The target was a gamma-glutamyl-gamma-aminobutyrate hydrolase family protein from Bacillota, or possibly one domain of it. Its binding site combined a largely hydrophobic surface of helix and strand with the adjoining loops, and the binder was a nanobody of 122 residues.

Target sequence: MKPIIGILPLFDEKKESYWMLPGYMKGIANAGGIPVMLPFIENIEDIKQLSENFDGFLFTGGPDIDPAYCHKVVSFC

Starting nanobody sequence: QVQLQESGGGLVQAGGSLRLSCAASGSISSYNILGWYRQAPGKEREFVATILSGGMTMYADSVKGRFTISRDNAKNTVYLQMNSLKPEDTAVYYCAVGNDIRNLFNPEYLYWGQGTQVTVSS

Co-folded model of the target and the binder:
């Protein structure tokens, strides 16, 4: 079974849209994982449920915006 | 290694406002998770608010609509604007930073500040 990795996005206020550079998704796929693009989530309990059902998470907009960041966040990437 | 120092606490009457600041010795842009927690006497430390690197914010139900977390990367500072304060908001407030989503649920793995006392009188 391939690991499922949730990716926390950026939000563009002008376009009213969630977004991320494709390198995040391509990096996870190339490492053998399934990338899942997530929306902003207001409820911390929903994040907890996602963390229990996903194999890992990747942040956009932070220090590890490099596609290779998945190796730093989760061991299987 | 980051060092965090909170300020802006104090005594305020119910219905009042305070703005907490958390100054970091290192760059706050190095962390995916910036947050505020609080601990009232005899209670466990509880989550208050977080802002994630992509701009997502989350709040405890008890403070939603009254508190706003923000950041200023140029000043290396995290803020908590607290409006419509209630006596039950009385606690020591801690800022914290981290990089792993599990830190939100296992806050012992965050890097913690020293805390600032907020006291709300009725």
């Amino acid at each position: 079974m391939k690991p499922i990795i949730g990716i926390l996005p950026l939000f563009d206020e002008k376009k009213e849209s969630y977004w991320m550079l494709p390198g995040y998704m391509k990096g996870i796929a190339n490492a053998g994982g399934i990338p899942v693009m997530l929306p902003f989530i207001e409820n911390i309990e929903d994040i907890k449920q996602l963390s229990e059902n996903f194999d890992g998470f990747l942040f956009t907009g932070g220090p590890d915006i490099d596609p290779a960041y998945c190796h730093k966040v989760v061991s299987f990437c | 290694q980051v060092q965090l120092q909170e300020s802006g606490g104090g005594l305020v009457q119910a219905g009042g406002s305070l703005r907490l600041s958390c100054a970091a010795s290192g760059s706050i842009s190095s962390y995916n998770i910036l947050g505020w927690y609080r601990q009232a006497p005899g209670k466990e430390r509880e989550f208050v608010a977080t802002i994630l690197s992509g701009g997502m914010t989350m709040y405890a139900d008890s403070v939603k609509g009254r508190f706003t977390i923000s950041r200023d990367n140029a000043k290396n500072t995290v803020y908590l604007q607290m409006n419509s304060l209630k006596p039950e908001d009385t606690a020591v407030y801690y800022c914290a930073v981290g990089n792993d989503i599990r830190n939100l649920f296992n806050p012992e793995y965050l890097y913690w500040g020293q805390g600032t006392q907020v006291t709300v009188s009725s």

All structures and outcomes described here were computed predictions, and binding was never measured. Residues are numbered sequentially along each chain, without an antibody numbering scheme.

In the starting model, binder residues from all three complementarity-determining regions (CDRs), namely Asn32, Ile33, Leu52 and Ile101, converged on target Phe59. Binder Phe47, Met58, Ile101 and Phe105 covered the target helix bearing Ile44 and Ile47, while binder Ser53 and Gly54 formed hydrogen bonds with the backbone of target Thr60. Each candidate carried one substitution in the template, meaning the best design up to that point, and was compared with it.

With Leu52 changed to Phe in CDR2, predicted binding paralleled that of the template. Both side chains lay against target Phe59, and binder Met56 gained a contact with target Leu8. The aromatic ring apparently filled the same hydrophobic role with no net advantage, and the starting design remained the template.

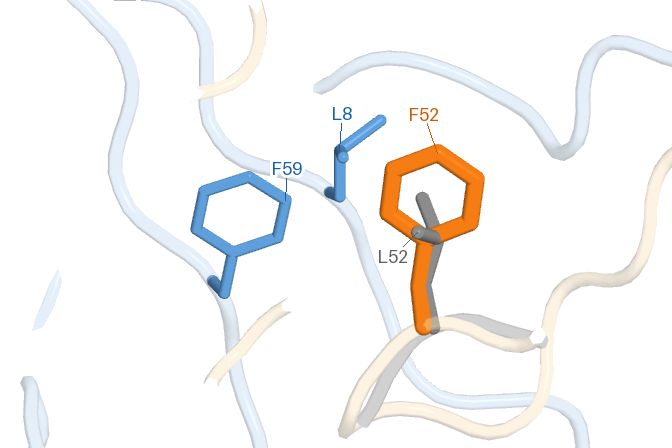
Leu52 to Phe, with the old side chain in gray, the new one in orange, and target Leu8 and Phe59 in blue. In every panel, a dashed line is a polar contact in that particular model; some don't hold up in repeat predictions, and the text doesn't count them.

The Gly55 to Ser candidate seemed, in the model, to bind about as strongly as the template, and was not retained. Either residue at this CDR2 position only grazed target Phe40. The hydrogen bonds from binder Ser53 and Gly54 to target Thr60 disappeared, which suggested that losing them need not be costly in itself.

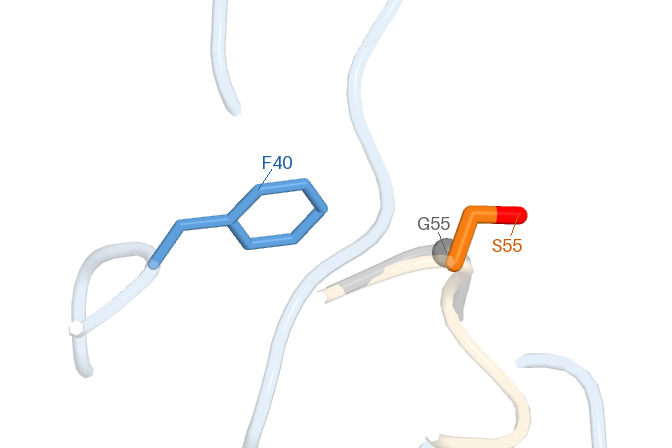
Gly55 to Ser, shown with target Phe40.

The Asn32 to Asp mutant was expected to bind much as the template did. This CDR1 side chain, similar in shape but now negatively charged, still rested on target Phe59, although binder Ser53 lost its hydrogen bond to target Thr60. The contact evidently did not require the amide, and the template was kept.

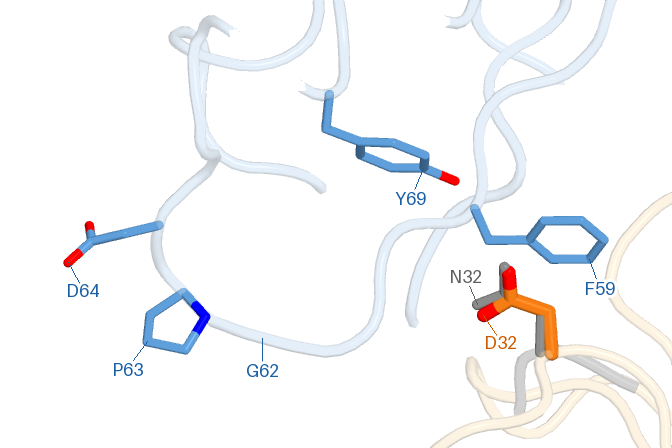
Asn32 to Asp, with target Phe59, Gly62, Pro63, Asp64 and Tyr69.

The Gly54 to Val candidate underperformed the template by a wide margin in predicted binding. The CDR2 glycine had formed a main-chain hydrogen bond with target Thr60, whereas the variant could not be placed reliably on the target. A branched side chain may have hindered the close approach or loop conformation that glycine allowed.

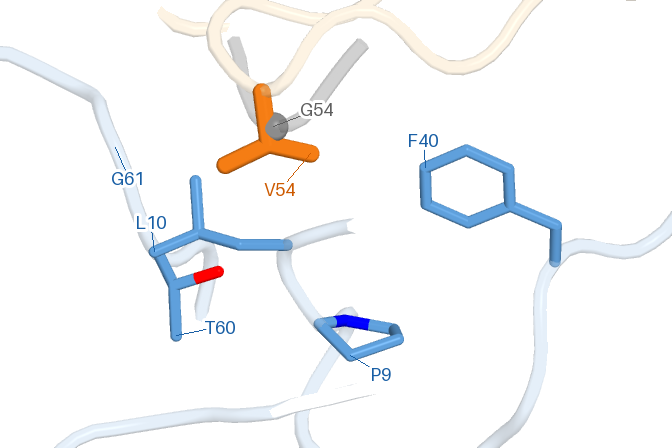
Gly54 to Val, superimposed on the template's pose, with target Pro9, Leu10, Phe40, Thr60 and Gly61.

Changing Met56 to Leu, also in CDR2, appeared to weaken modelled binding relative to the template. Methionine had lain across target Phe40 and Ile41, but with leucine the arrangement of the complex was uncertain. Since both residues are hydrophobic, the longer, flexible chain of methionine possibly suited this surface better.

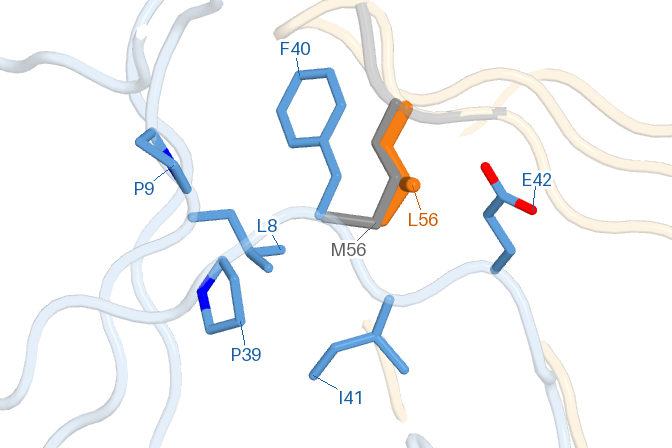
Met56 to Leu, with target Leu8, Pro9 and Pro39 through Glu42.

The Pro107 to Leu mutant was predicted to bind more avidly than the template. Neither residue at this CDR3 position touched the target consistently, but binder Ser53 gained a contact with target Gly61. The benefit was presumably indirect, perhaps because the loop settled differently without the backbone restraint of proline. This candidate became the template.

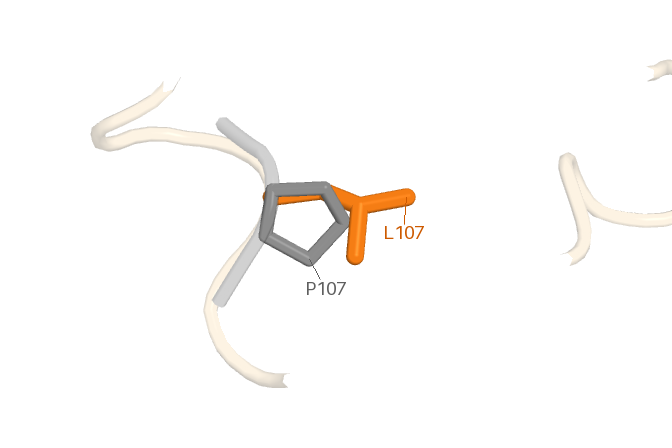
Pro107 to Leu, with no target residue near enough to be drawn.

For Ser29 to Ala in CDR1, computed binding was on a par with that of the new template. Serine had brushed target Gly62 and Pro63, and alanine brushed Pro63 alone. The hydroxyl group seemed to contribute little at this edge of the site, and the substitution was not carried forward.

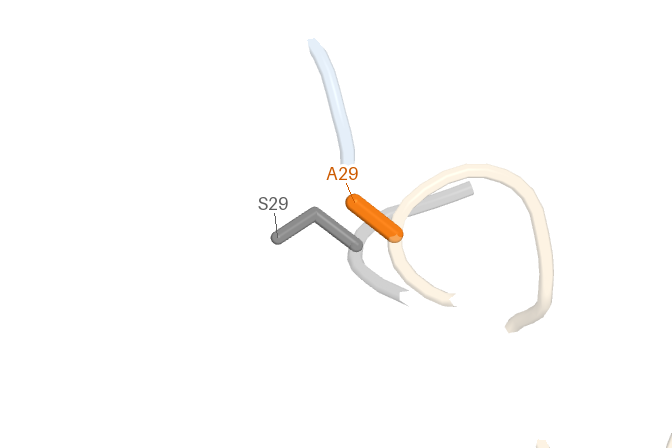
Ser29 to Ala, with no target residue within drawing range.

The Arg102 to Gln candidate appeared from the prediction to bind more strongly than the template. This CDR3 residue made only marginal contact with target Ser51 before and after, so the contacts did not explain the gain. Removing a positive charge near the helix bearing target Lys48 might have helped. Gln102 joined Leu107 in the template.

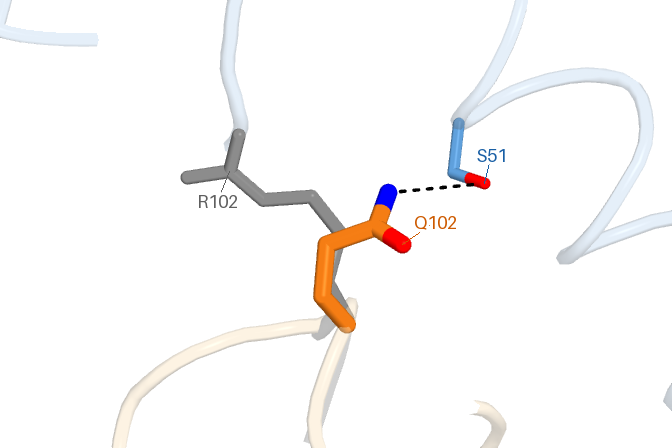
Arg102 to Gln, shown with target Ser51.

The Ile33 to Val mutant was expected to bind less avidly than the template. Isoleucine in CDR1 had sat against target Phe59, which valine, shorter by one carbon, scarcely reached. Hydrophobic packing depends on close approach, so even this conservative substitution probably left the ring less well covered.

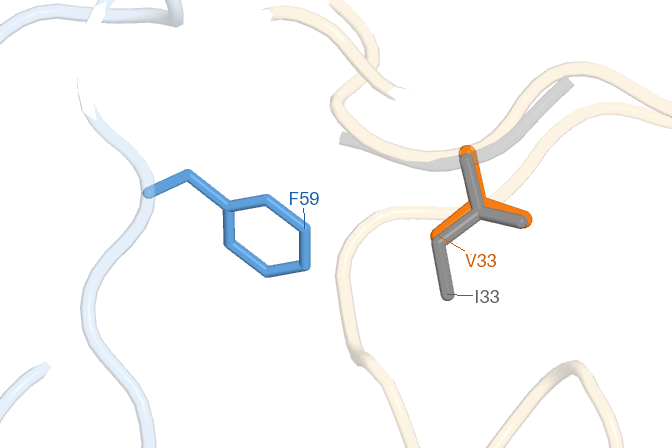
Ile33 to Val, shown with target Phe59.

When the binder's Tyr59 was changed to Phe, predicted binding roughly matched that of the template. This CDR2 residue had no persistent contact with the target in either form, consistent with a dispensable hydroxyl group. The template kept its tyrosine.

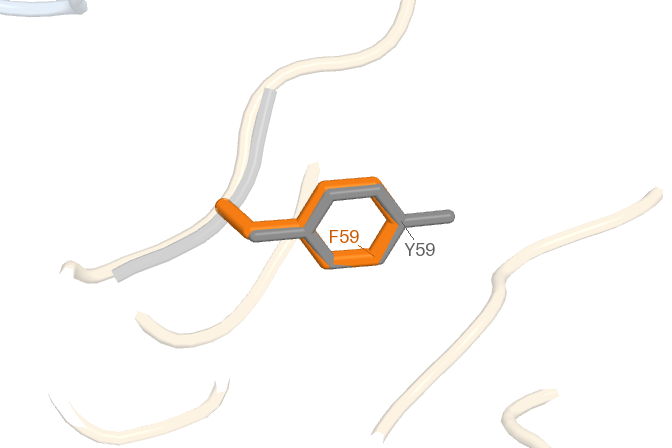
Binder Tyr59 to Phe, with no target residue close enough to appear.

The Leu52 to Ile candidate seemed to bind less strongly than the template in the model. Isoleucine still met target Phe59, and binder Met56 gained a contact with target Leu8, but binder Ser53 and Gly54 lost their hydrogen bonds to target Thr60. Branching next to the backbone may have shifted CDR2. Because Gly55 to Ser had shed the same bonds without penalty, their loss was unlikely to be the whole explanation.

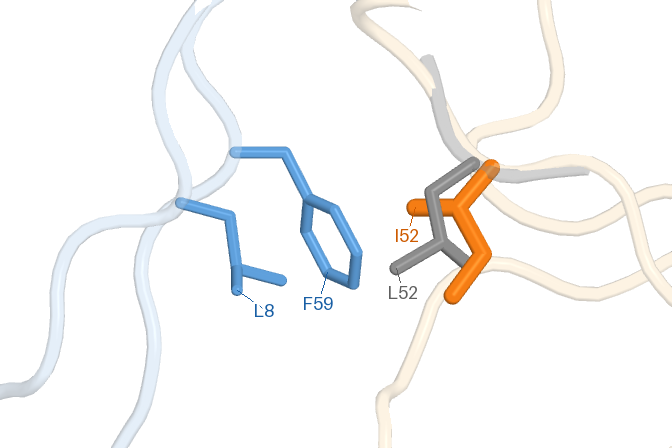
Leu52 to Ile, with target Leu8 and Phe59.

The Gly54 to Ile mutant was predicted to bind less avidly than the template. Its new side chain reached target Leu8, Pro9, Leu10, Phe40 and Phe59, but the main-chain bond to target Thr60 was gone. Binder Ser53 also lost its hold on target Thr60 and Gly61, and binder Ile33 its packing with target Phe59. The added hydrophobic contact apparently could not compensate for the fit it disturbed.

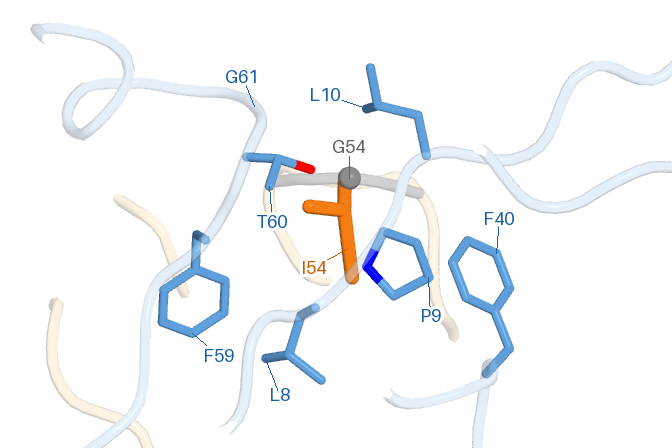
Gly54 to Ile, with target Leu8 through Leu10, Phe40 and Phe59 through Gly61.

Leu52 to Phe, now made in the presence of Leu107 and Gln102, underperformed the template in computed binding. The ring kept the contact with target Phe59 and also reached target Leu8, as did binder Met56. These additions did not account for the decline. The same substitution had been neutral in the starting design, so its effect seemed to depend on the rest of the binder.

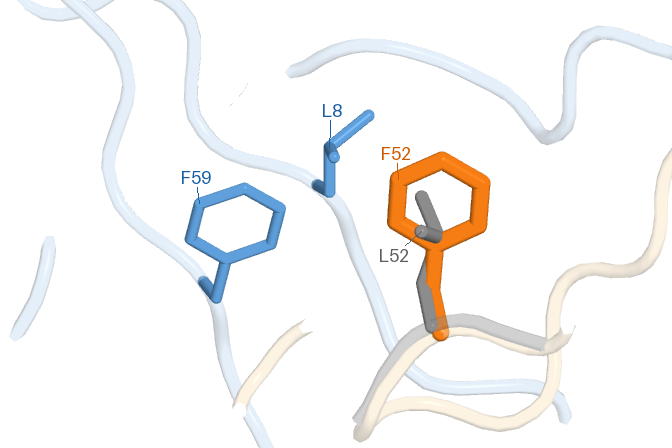
Leu52 to Phe in the later template, with target Leu8 and Phe59.

According to the prediction, the Ile33 to Trp candidate bound far less strongly than the template. Whereas isoleucine had engaged target Phe59, tryptophan found no stable contact, and binder Ser53 no longer lay against target Gly61. The indole was probably too bulky to take the place of isoleucine. Together with the valine result, this suggested a narrow size preference.

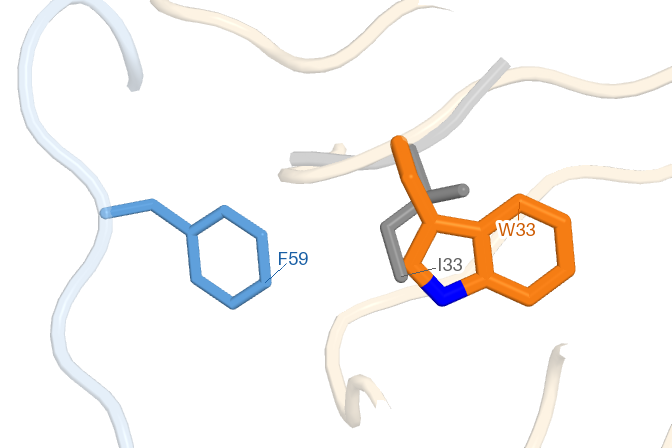
Ile33 to Trp, shown with target Phe59.

The Asn99 to Tyr mutant was expected to bind less avidly than the template. The CDR3 asparagine had lightly touched target Phe59 and Pro63, and tyrosine kept only the glancing contact with Phe59. Packing was also lost between binder Ile33 and target Phe59, and between binder Ser53 and target Gly61, so the larger residue may have displaced neighbouring loops.

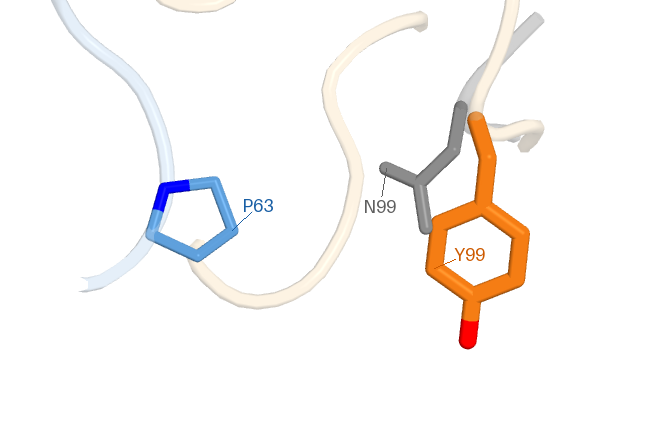
Asn99 to Tyr, shown with target Pro63.

With Tyr109 changed to Phe, the candidate outperformed the template in predicted binding. Neither ring at this CDR3 position was in lasting contact with the target, leaving no direct explanation at the interface. Loss of the hydroxyl may have altered how the loop sat against the nanobody itself. Phe109 was carried forward with Gln102 and Leu107.

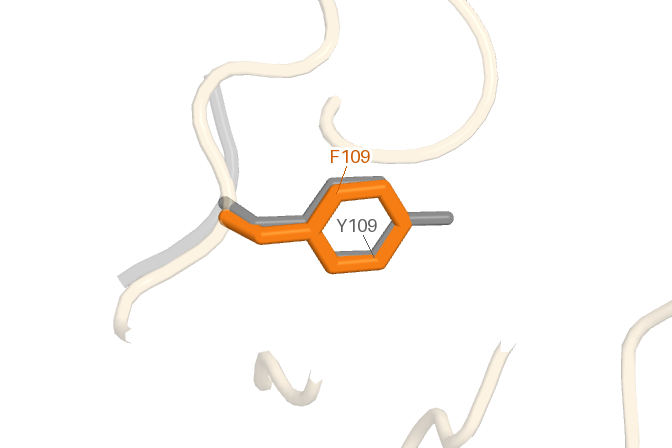
Tyr109 to Phe, with no target residue near enough to be shown.

The Gly54 to Leu candidate appeared in the model to bind far less strongly than this template. Leucine contacted target Leu8, Phe40 and Phe59 in place of the main-chain bond to target Thr60, and binder Ser53 lost its interactions with target Thr60 and Gly61. As with valine and isoleucine, the likely difficulty was bulk where CDR2 approached the target backbone.

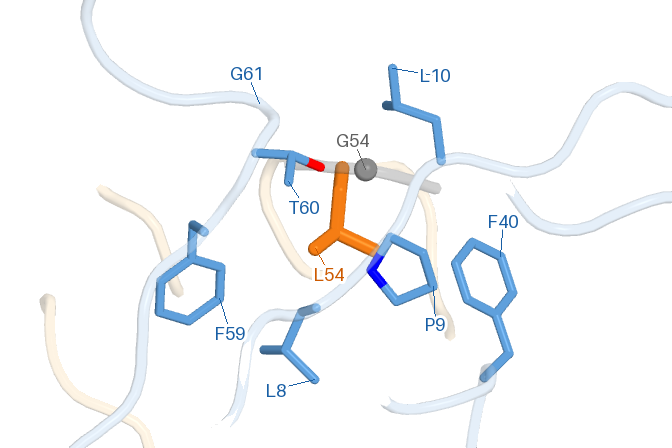
Gly54 to Leu, with target Leu8 through Leu10, Phe40 and Phe59 through Gly61.

The Gly55 to Lys mutant was predicted to bind less avidly than the template. Lysine, like glycine, only skimmed target Phe40, and binder Ser53 lost its contact with target Gly61. Since serine had been tolerated in the starting design, the length or charge of lysine beside a hydrophobic patch was a more plausible cause than the loss of glycine alone.

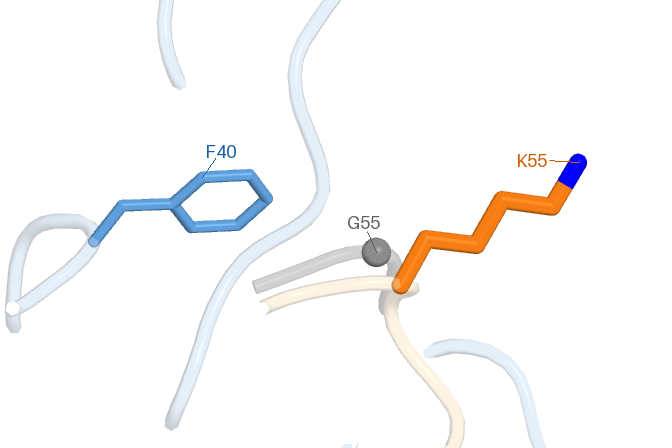
Gly55 to Lys, shown with target Phe40.

The best design overall combined Arg102 to Gln, Pro107 to Leu and Tyr109 to Phe. It was predicted to bind far better than the starting nanobody, and its interface was modelled with confidence.

Final nanobody sequence: QVQLQESGGGLVQAGGSLRLSCAASGSISSYNILGWYRQAPGKEREFVATILSGGMTMYADSVKGRFTISRDNAKNTVYLQMNSLKPEDTAVYYCAVGNDIQNLFNLEFLYWGQGTQVTVSS

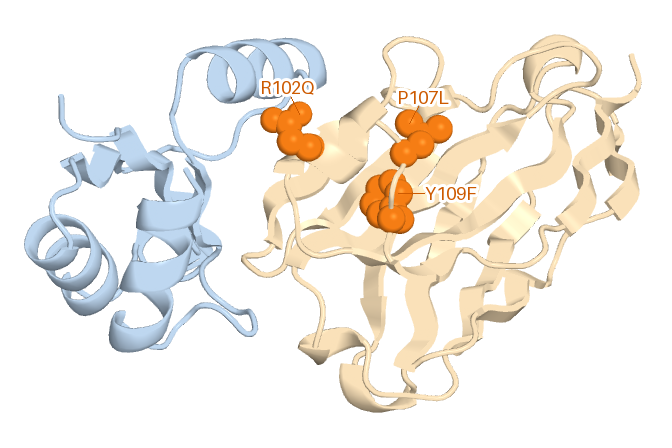
The final complex, with the target in pale blue, the binder in pale orange, and the substituted side chains Gln102, Leu107 and Phe109 as orange spheres.

Taken together, the predictions favored a binder that covered the target's hydrophobic surface with closely fitted side chains. Target Phe59 was surrounded by binder Asn32, Ile33, Leu52 and Ile101. Medium-sized aliphatic residues served best at positions 33 and 52, specifically isoleucine and leucine respectively, whereas position 32 accepted asparagine or aspartate. Flexible Met56 was preferred to leucine over target Phe40 and Ile41. The target helix bearing Ile44, Ile47 and Lys48 was covered by the binder's hydrophobic Phe47, Met58, Ile101 and Phe105, although no alternatives were examined there. Beside target Thr60 and Gly61, the favored arrangement was a compact CDR2 segment, with Ser53 and Gly54 bonding to the target backbone and a small residue at position 55.

The predictions disfavored bulky hydrophobic residues at binder position 54, even when they added contacts, as well as a smaller or much larger residue at 33, lysine at 55 and tyrosine at 99. Every predicted gain arose instead at a CDR3 position with little or no direct target contact. The models therefore favored preserving the central contacts while adjusting the surrounding loop, with neutral glutamine at 102, leucine at 107 and phenylalanine at 109.